Nanobody mutations against azurin

The target was an azurin from the Bacteroidota/Chlorobiota group: MLLASCGGGGGESKKDSSKDEGMKIEQKTQEKAEKDVPETVEITIEGDDQMKFNMKKIEVYEGQTVKLTLKHVGKMTKKAMGHNWVLLAKGVDKAAFGAEAAGMENGIENDHIPADRSEDIIAHTKLLGGGEETTIEFEAPEAGGYDFMCSFPGHYASMNGKFIVKKP

The starting binder was a 117-residue nanobody: QVQLVESGGGLVQAGGSLRLSCAASGIIFRSYSVAWYRQDPGKQRALVARISTVGRLSYDDSVKGRFTISRDNAKNTVHLQMNSLKPEDTAVYYCNARNFRIQEEYWGQGTQVTVSS

Modelled complex:
Amino acid sequence: MLLASCGGGGGESKKDSSKDEGMKIEQKTQEKAEKDVPETVEITIEGDDQMKFNMKKIEVYEGQTVKLTLKHVGKMTKKAMGHNWVLLAKGVDKAAFGAEAAGMENGIENDHIPADRSEDIIAHTKLLGGGEETTIEFEAPEAGGYDFMCSFPGHYASMNGKFIVKKP
Amino acid sequence: QVQLVESGGGLVQAGGSLRLSCAASGIIFRSYSVAWYRQDPGKQRALVARISTVGRLSYDDSVKGRFTISRDNAKNTVHLQMNSLKPEDTAVYYCNARNFRIQEEYWGQGTQVTVSS
């Protein structure tokens, strides 16, 4: 049958025979055991005028330097449709965080980032209006699952996702 | 008041070894990602090796298998064991400590490594 006959590939050319195959398998196995994971990962995420991020899941490796760029690809003003990107610590109640951020006095001026929640935030961008972008750098935290969101009033329910940190 | 003090540089024959050390004071050391960089004349500093706050190790491809970075959080030190040295490893080496959460970064003054053929 097809599978068995392909085992030999006719041992042709192969430029070398021999196959041999066992040796190639061993070499591939050894090469895979030493995988490279880059020190830095670059991520671009977009927010639009429909209150959507263009992705719901970000995957990185523990301890990587993360360069994250947020782009507001809409046209509405910061006051009308502001976007930020906020990465929450494990176990933070996303709805409670969002409600506090929405109710901030001088929210726009302070990027809708509550000053008293600094221990609940791993990283965040400033608040953007349409056509703006910003880049932040941070170290990926311990392996595990984390939530990200936009904390502009009313946005957290539709503008959120998972930030998955894997062990290398 | 923050200080990063390097030591261990010098002149060595090709094939030899050196151990660079960096002692940190004035910071909560465990909260910093620490690294060694090198600088060639006329060029920007380039990363050689990094050990993150969670222990992730990163190496430039040119030094993998020859250099080992380590840290001792109890002594506030970071080290670079440099084995099988080549003339191309000649550079000024800098200790770097960076805390991404509070956006603080510090540099040592550098230590010269010279590898003769």

The site was acidic. It comprised target strand residues G63 to T65, I122 and E137 to A140, helical S118 and E119, and loop residues including E34, V37, E39, E62, I121, P141 and E142. Numbering runs sequentially along each chain, without an antibody scheme, and all mutations were in the binder. Every structure was predicted, and every verdict on binding was computed from those models rather than measured.

The first mutant combined T53M in CDR2 with F100N in CDR3. The starting binder had no reliable pose, so neither old residue had assignable contacts. The prediction flagged the pair as probably looser than the parent sequence. This mutant could not be placed either, leaving the decline unexplained.

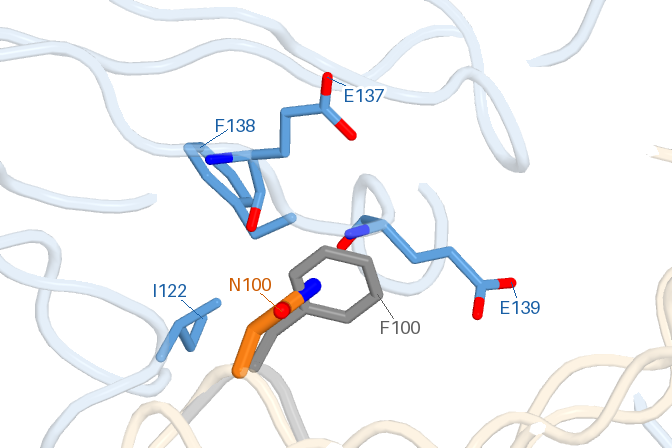
Binder F100N is overlaid near target I122 and E137 to E139, with the old side chain gray, the new one orange and target residues blue. Each close-up shows one of several predicted models, with close polar atoms joined by dashes; the description keeps to bonds found in a majority of the models.

R30S in CDR1 and S52A in CDR2 were made on the same unplaced parent. Together they were predicted to improve binding greatly, and both were kept. A pose emerged with binder A52 against target G63, while binder S30 had no steady partner. A methyl group may fit well against glycine's exposed backbone, but neither mutation was tested alone.

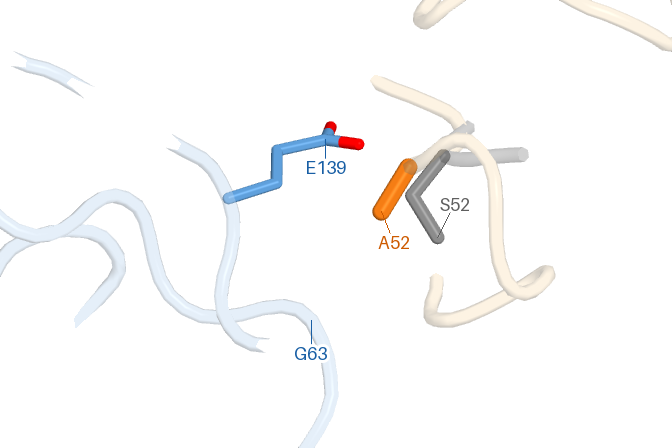
Binder S52A is overlaid near target G63 and E139.

V54Y and R101Y replaced a CDR2 valine resting on target E62 and P141 and a CDR3 arginine hydrogen-bonded to the backbone of target S118 and I121. This mutant was predicted to bind far worse and had no dependable pose. Crowding at binder position 54 or loss of the arginine's bonds could have been responsible.

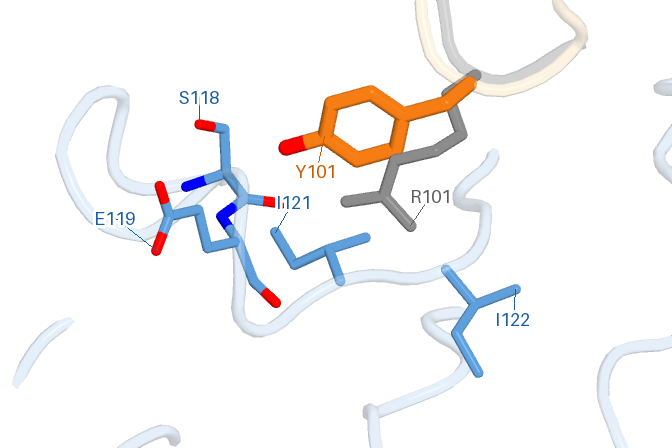
Binder R101Y is overlaid near target S118, E119, I121 and I122.

S33R and Y59R changed a CDR1 serine hydrogen-bonded to target E139 and a CDR2 tyrosine without lasting contacts. The binder bearing them underperformed the parent sequence in prediction. It docked differently, with binder R33 salt-bridged to target E39 and binder R59 unengaged. The new charge pair apparently did not compensate for leaving the earlier arrangement.

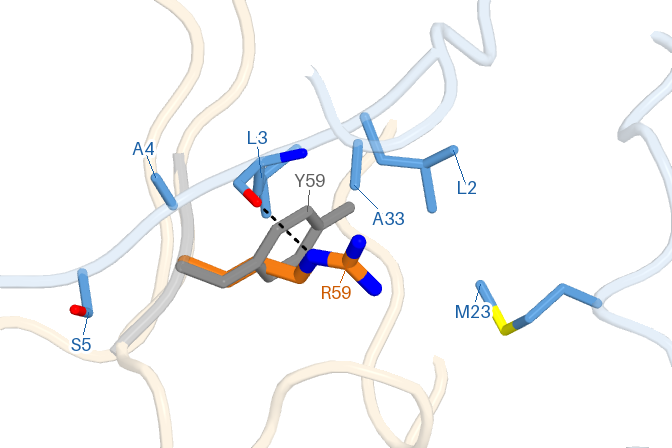
Binder Y59R is overlaid near target L2 to S5, M23 and A33.

S58Y, in CDR2, replaced a serine hydrogen-bonded to target E39. It was modelled as probably tighter than the parent sequence and was carried forward. The ring lay against target E39, and in a shifted pose binder R50 gained hydrogen bonds to target T65 and the G63 backbone, plus a salt bridge to target E139. The benefit may have come from both broader packing and this repositioning.

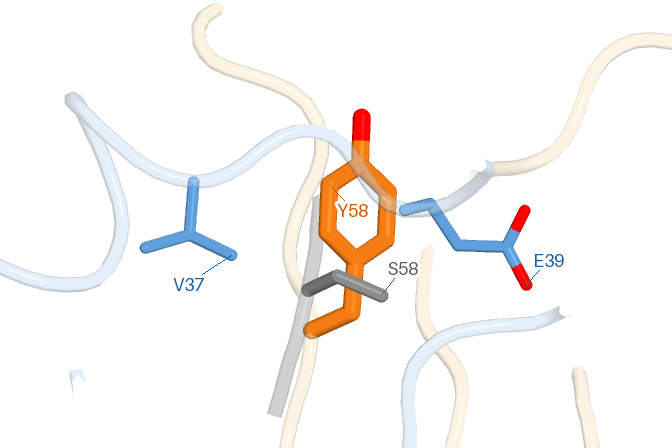
Binder S58Y is shown with target V37 and E39.

Y59R was next paired with F100L. The tyrosine had no regular partner, while the phenylalanine touched target T65 and E137 to E139. These mutations were predicted to improve binding, and both were retained. Binder R59 met target E34 through packing, a salt bridge and a backbone hydrogen bond. Binder L100 touched only target E137 and F138, and binder R98 gained a salt bridge to target E39 and a hydrogen bond to target T65, perhaps because leucine left room. These gains seemingly outweighed contacts lost by binder S33 and R50.

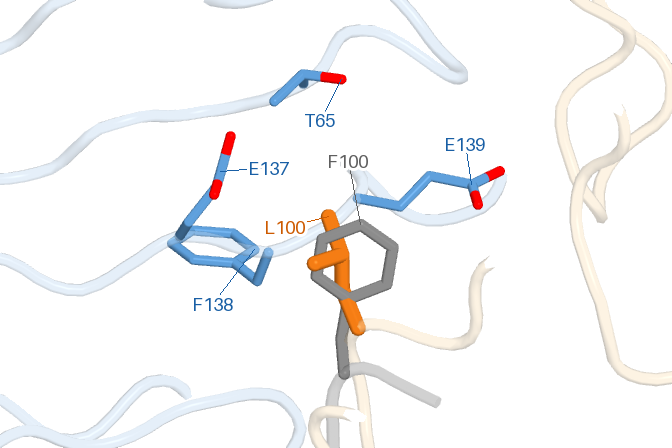
Binder F100L is shown with target T65 and E137 to E139.

T53R and Y58V replaced a threonine that held target E139 through packing and both backbone and side-chain hydrogen bonds, and the tyrosine lying on target E39. The modelled interface bound far worse. The pose shifted, with binder R53 keeping only the backbone bond and binder V58 still touching target E39. Positive charge was apparently insufficient to replace the fit of the old pair.

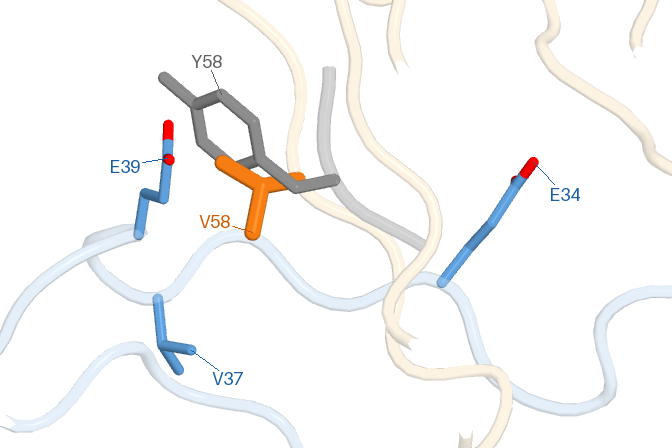
Binder Y58V is shown with target E34, V37 and E39.

G55E and R56M altered a CDR2 glycine with no persistent contact and an arginine lying against target V37 and G63. This binder was predicted to fall far short of the parent sequence and could not be placed reliably. Adding an acid while removing a positive charge plausibly clashed with the target's many glutamates.

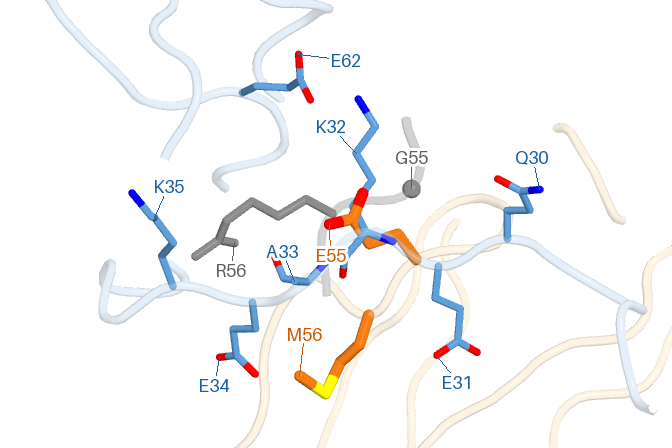
Binder G55E and R56M are overlaid near target Q30 to K35 and E62.

V54H and Y58T changed the valine that touched target E62 and P141 and made a backbone hydrogen bond to target E139, along with the tyrosine on target E39. The prediction flagged this mutant as probably much looser. No trustworthy pose remained. Histidine may have fitted poorly, or threonine may have offered too little packing surface.

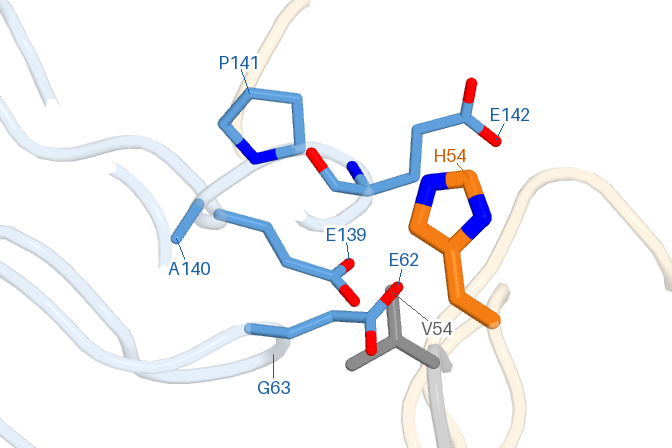
Binder V54H is shown with target E62, G63 and E139 to E142.

Y58S and L100F restored two starting residues, replacing the tyrosine on target E39 and the leucine on target E137 and F138. They were expected to impair binding severely. Serine again hydrogen-bonded to target E39, and phenylalanine again reached target T65 and E139. Binder R98 exchanged its bonds to target E39 and T65 for a salt bridge to target E137, suggesting that the larger ring competed with it for space.

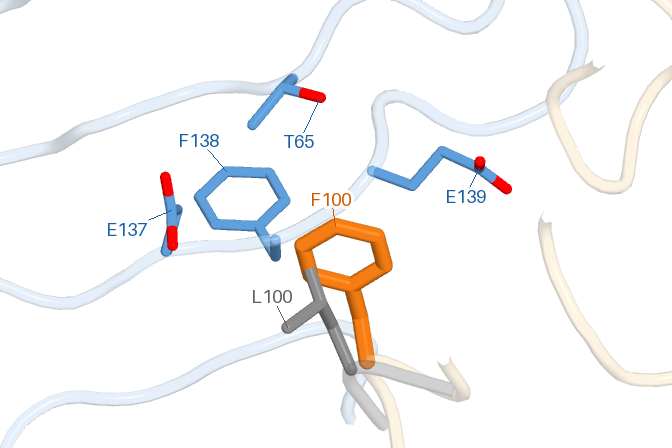
Binder L100F is overlaid near target T65 and E137 to E139.

V54I and R98S changed the valine against target E62 and P141 and the arginine bonded to target E39 and T65. The computed interface bound much worse. Binder I54 kept its backbone bond but traded target P141 for G63, and binder S98 made no stable contact. Losing the arginine's bonds was a likely cause, although isoleucine may have contributed.

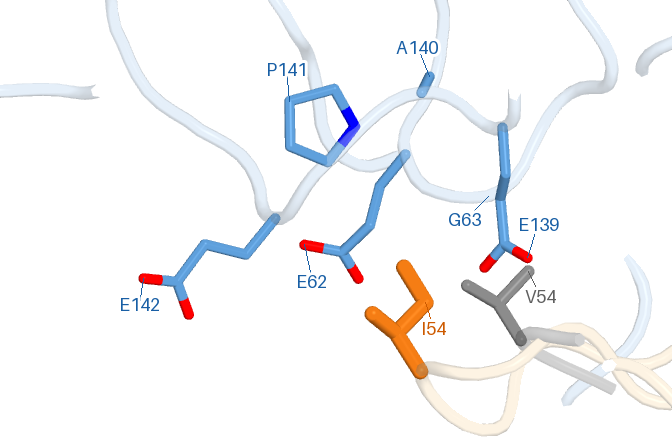
Binder V54I is shown with target E62, G63 and E139 to E142.

A52R and R59Y replaced the alanine against target G63 and the arginine paired with target E34. In prediction, this binder badly underperformed the parent sequence, and its placement became uncertain. Arginine was possibly too large for the alanine's space, and tyrosine could not supply the salt bridge.

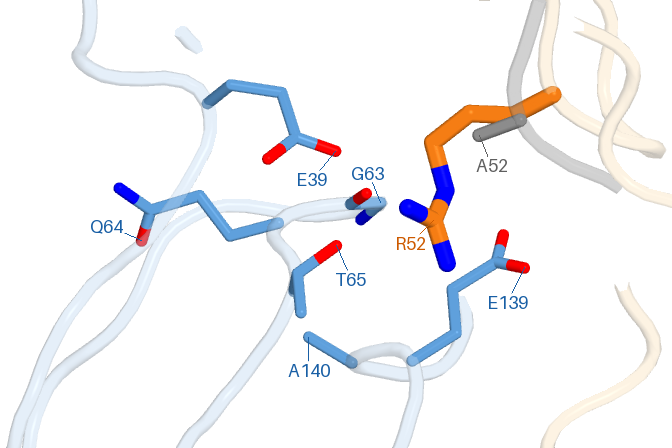
Binder A52R is overlaid near target E39, G63 to T65, E139 and A140.

V54L and R56V changed the residues touching target E62 and P141, and target V37 and G63, respectively. The mutant was modelled as probably far looser than the parent sequence. With no credible pose, altered shape and lost positive charge remained only possible explanations.

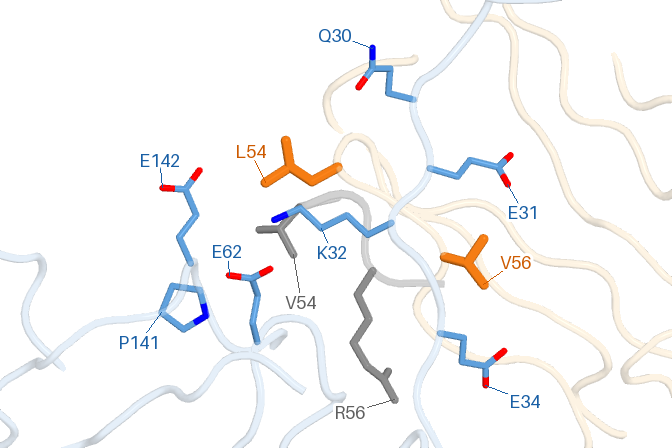
Binder V54L and R56V are overlaid near target Q30 to K32, E34, E62, P141 and E142.

T53Y and V54L replaced the neighbors that both hydrogen-bonded to target E139. They were predicted to weaken binding greatly. In a shifted pose, binder Y53 kept only its backbone bond, while binder L54 lost its own but touched target E62, P141 and E142. Binder R101 also released target S118. The extra bulk may have displaced CDR2 along the target strand.

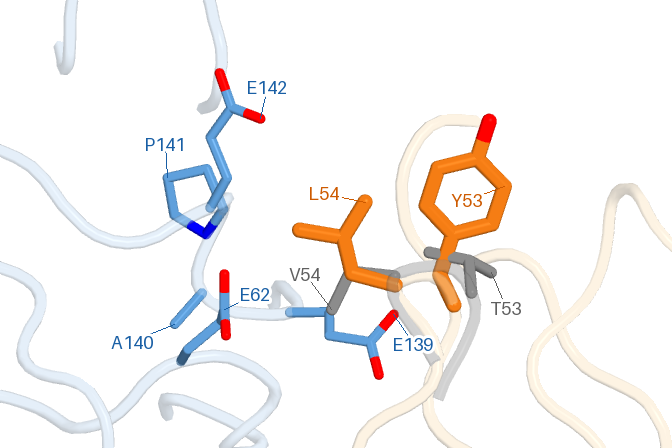
Binder T53Y and V54L are overlaid near target E62 and E139 to E142.

R98K and L100Y changed the arginine holding target E39 and T65 and the leucine on target E137 and F138. This interface was expected to bind worse. Binder K98 only grazed target E137, while binder Y100, S33 and A52 gained contacts with target E139. Charge alone seemed insufficient at binder position 98, though the new ring might also have obstructed the lysine.

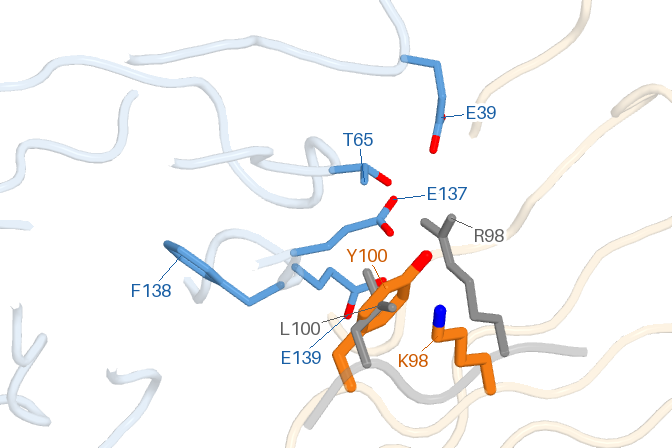
Binder R98K and L100Y are shown with target E39, T65 and E137 to E139.

T53R and Y58K replaced the threonine on target E139 and the tyrosine on target E39. The resulting binder was predicted to trail the parent sequence by a wide margin. Binder R53 formed a salt bridge to target E142 and binder K58 still touched target E39, but the pose moved. The side-chain hydrogen bond to target E139 disappeared, as did both bonds from binder R98. New polar contacts apparently could not repay those losses.

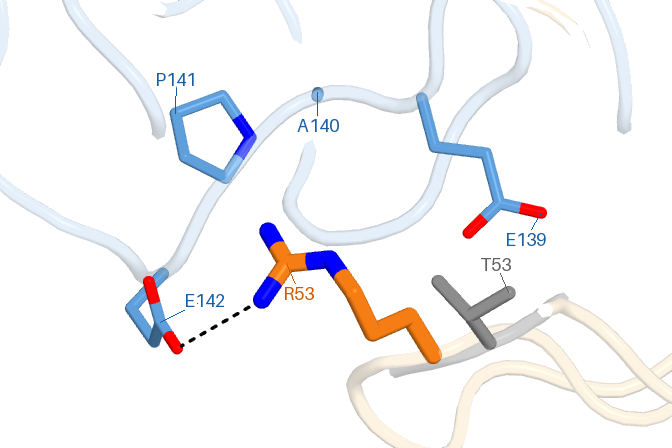
Binder T53R is shown with target E139 to E142.

G55F and Y58T changed the unengaged glycine and the tyrosine against target E39. The prediction flagged the pair as probably much looser, and no reliable pose was found. The loop may have needed glycine's flexibility, but Y58T had also appeared in an earlier mutant that lost its pose.

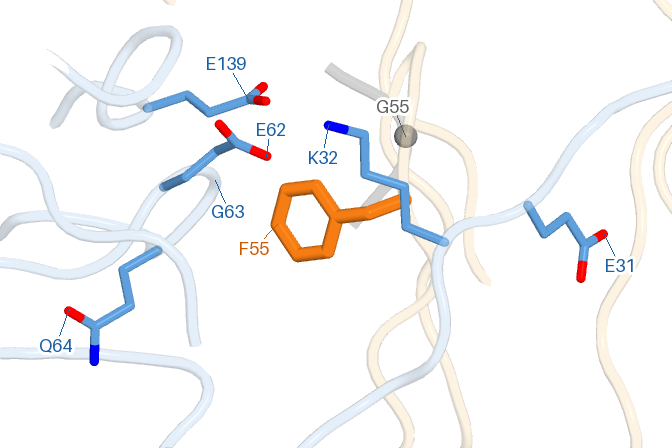
Binder G55F is overlaid near target E31, K32, E62 to Q64 and E139.

The best design carried R30S, S52A, S58Y, Y59R and F100L. It had a confidently modelled interface and was predicted to bind far better than the start. Its sequence was: QVQLVESGGGLVQAGGSLRLSCAASGIIFSSYSVAWYRQDPGKQRALVARIATVGRLYRDDSVKGRFTISRDNAKNTVHLQMNSLKPEDTAVYYCNARNLRIQEEYWGQGTQVTVSS

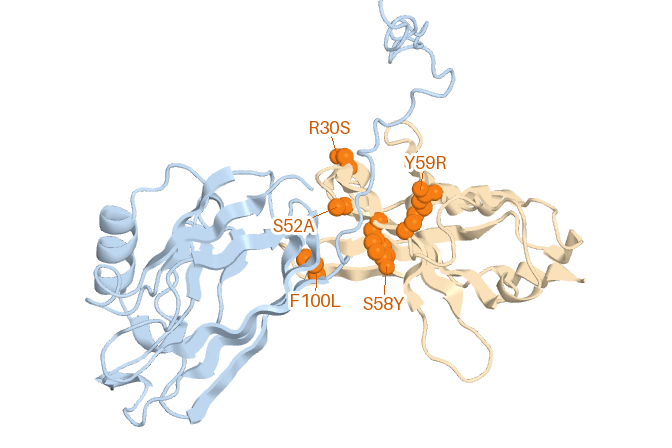
The final complex is shown with the target pale blue, the binder pale orange and side chains differing from the start as orange spheres.

The predictions favored a compact CDR2 segment: binder A52 against target G63, T53 hydrogen-bonding to target E139, and V54 against target E62 and P141. They preferred tyrosine to serine at binder position 58, over target E39, in the only mutation tested alone. Well-placed binder arginines suited the acidic surface, with R50 and R98 on target E39, R59 on target E34, R56 against target V37 and G63, and R101 on the backbone of target S118 and I121. Leucine at binder position 100 covered target E137 and F138 while apparently leaving room for binder R98.

With the caution that the evidence came from paired mutations, the predictions disfavored larger side chains at binder positions 52 to 55, replacing Y58, an aromatic ring at 100, and removing the interface arginines. Added positive charge appeared to help only where it preserved the existing fit.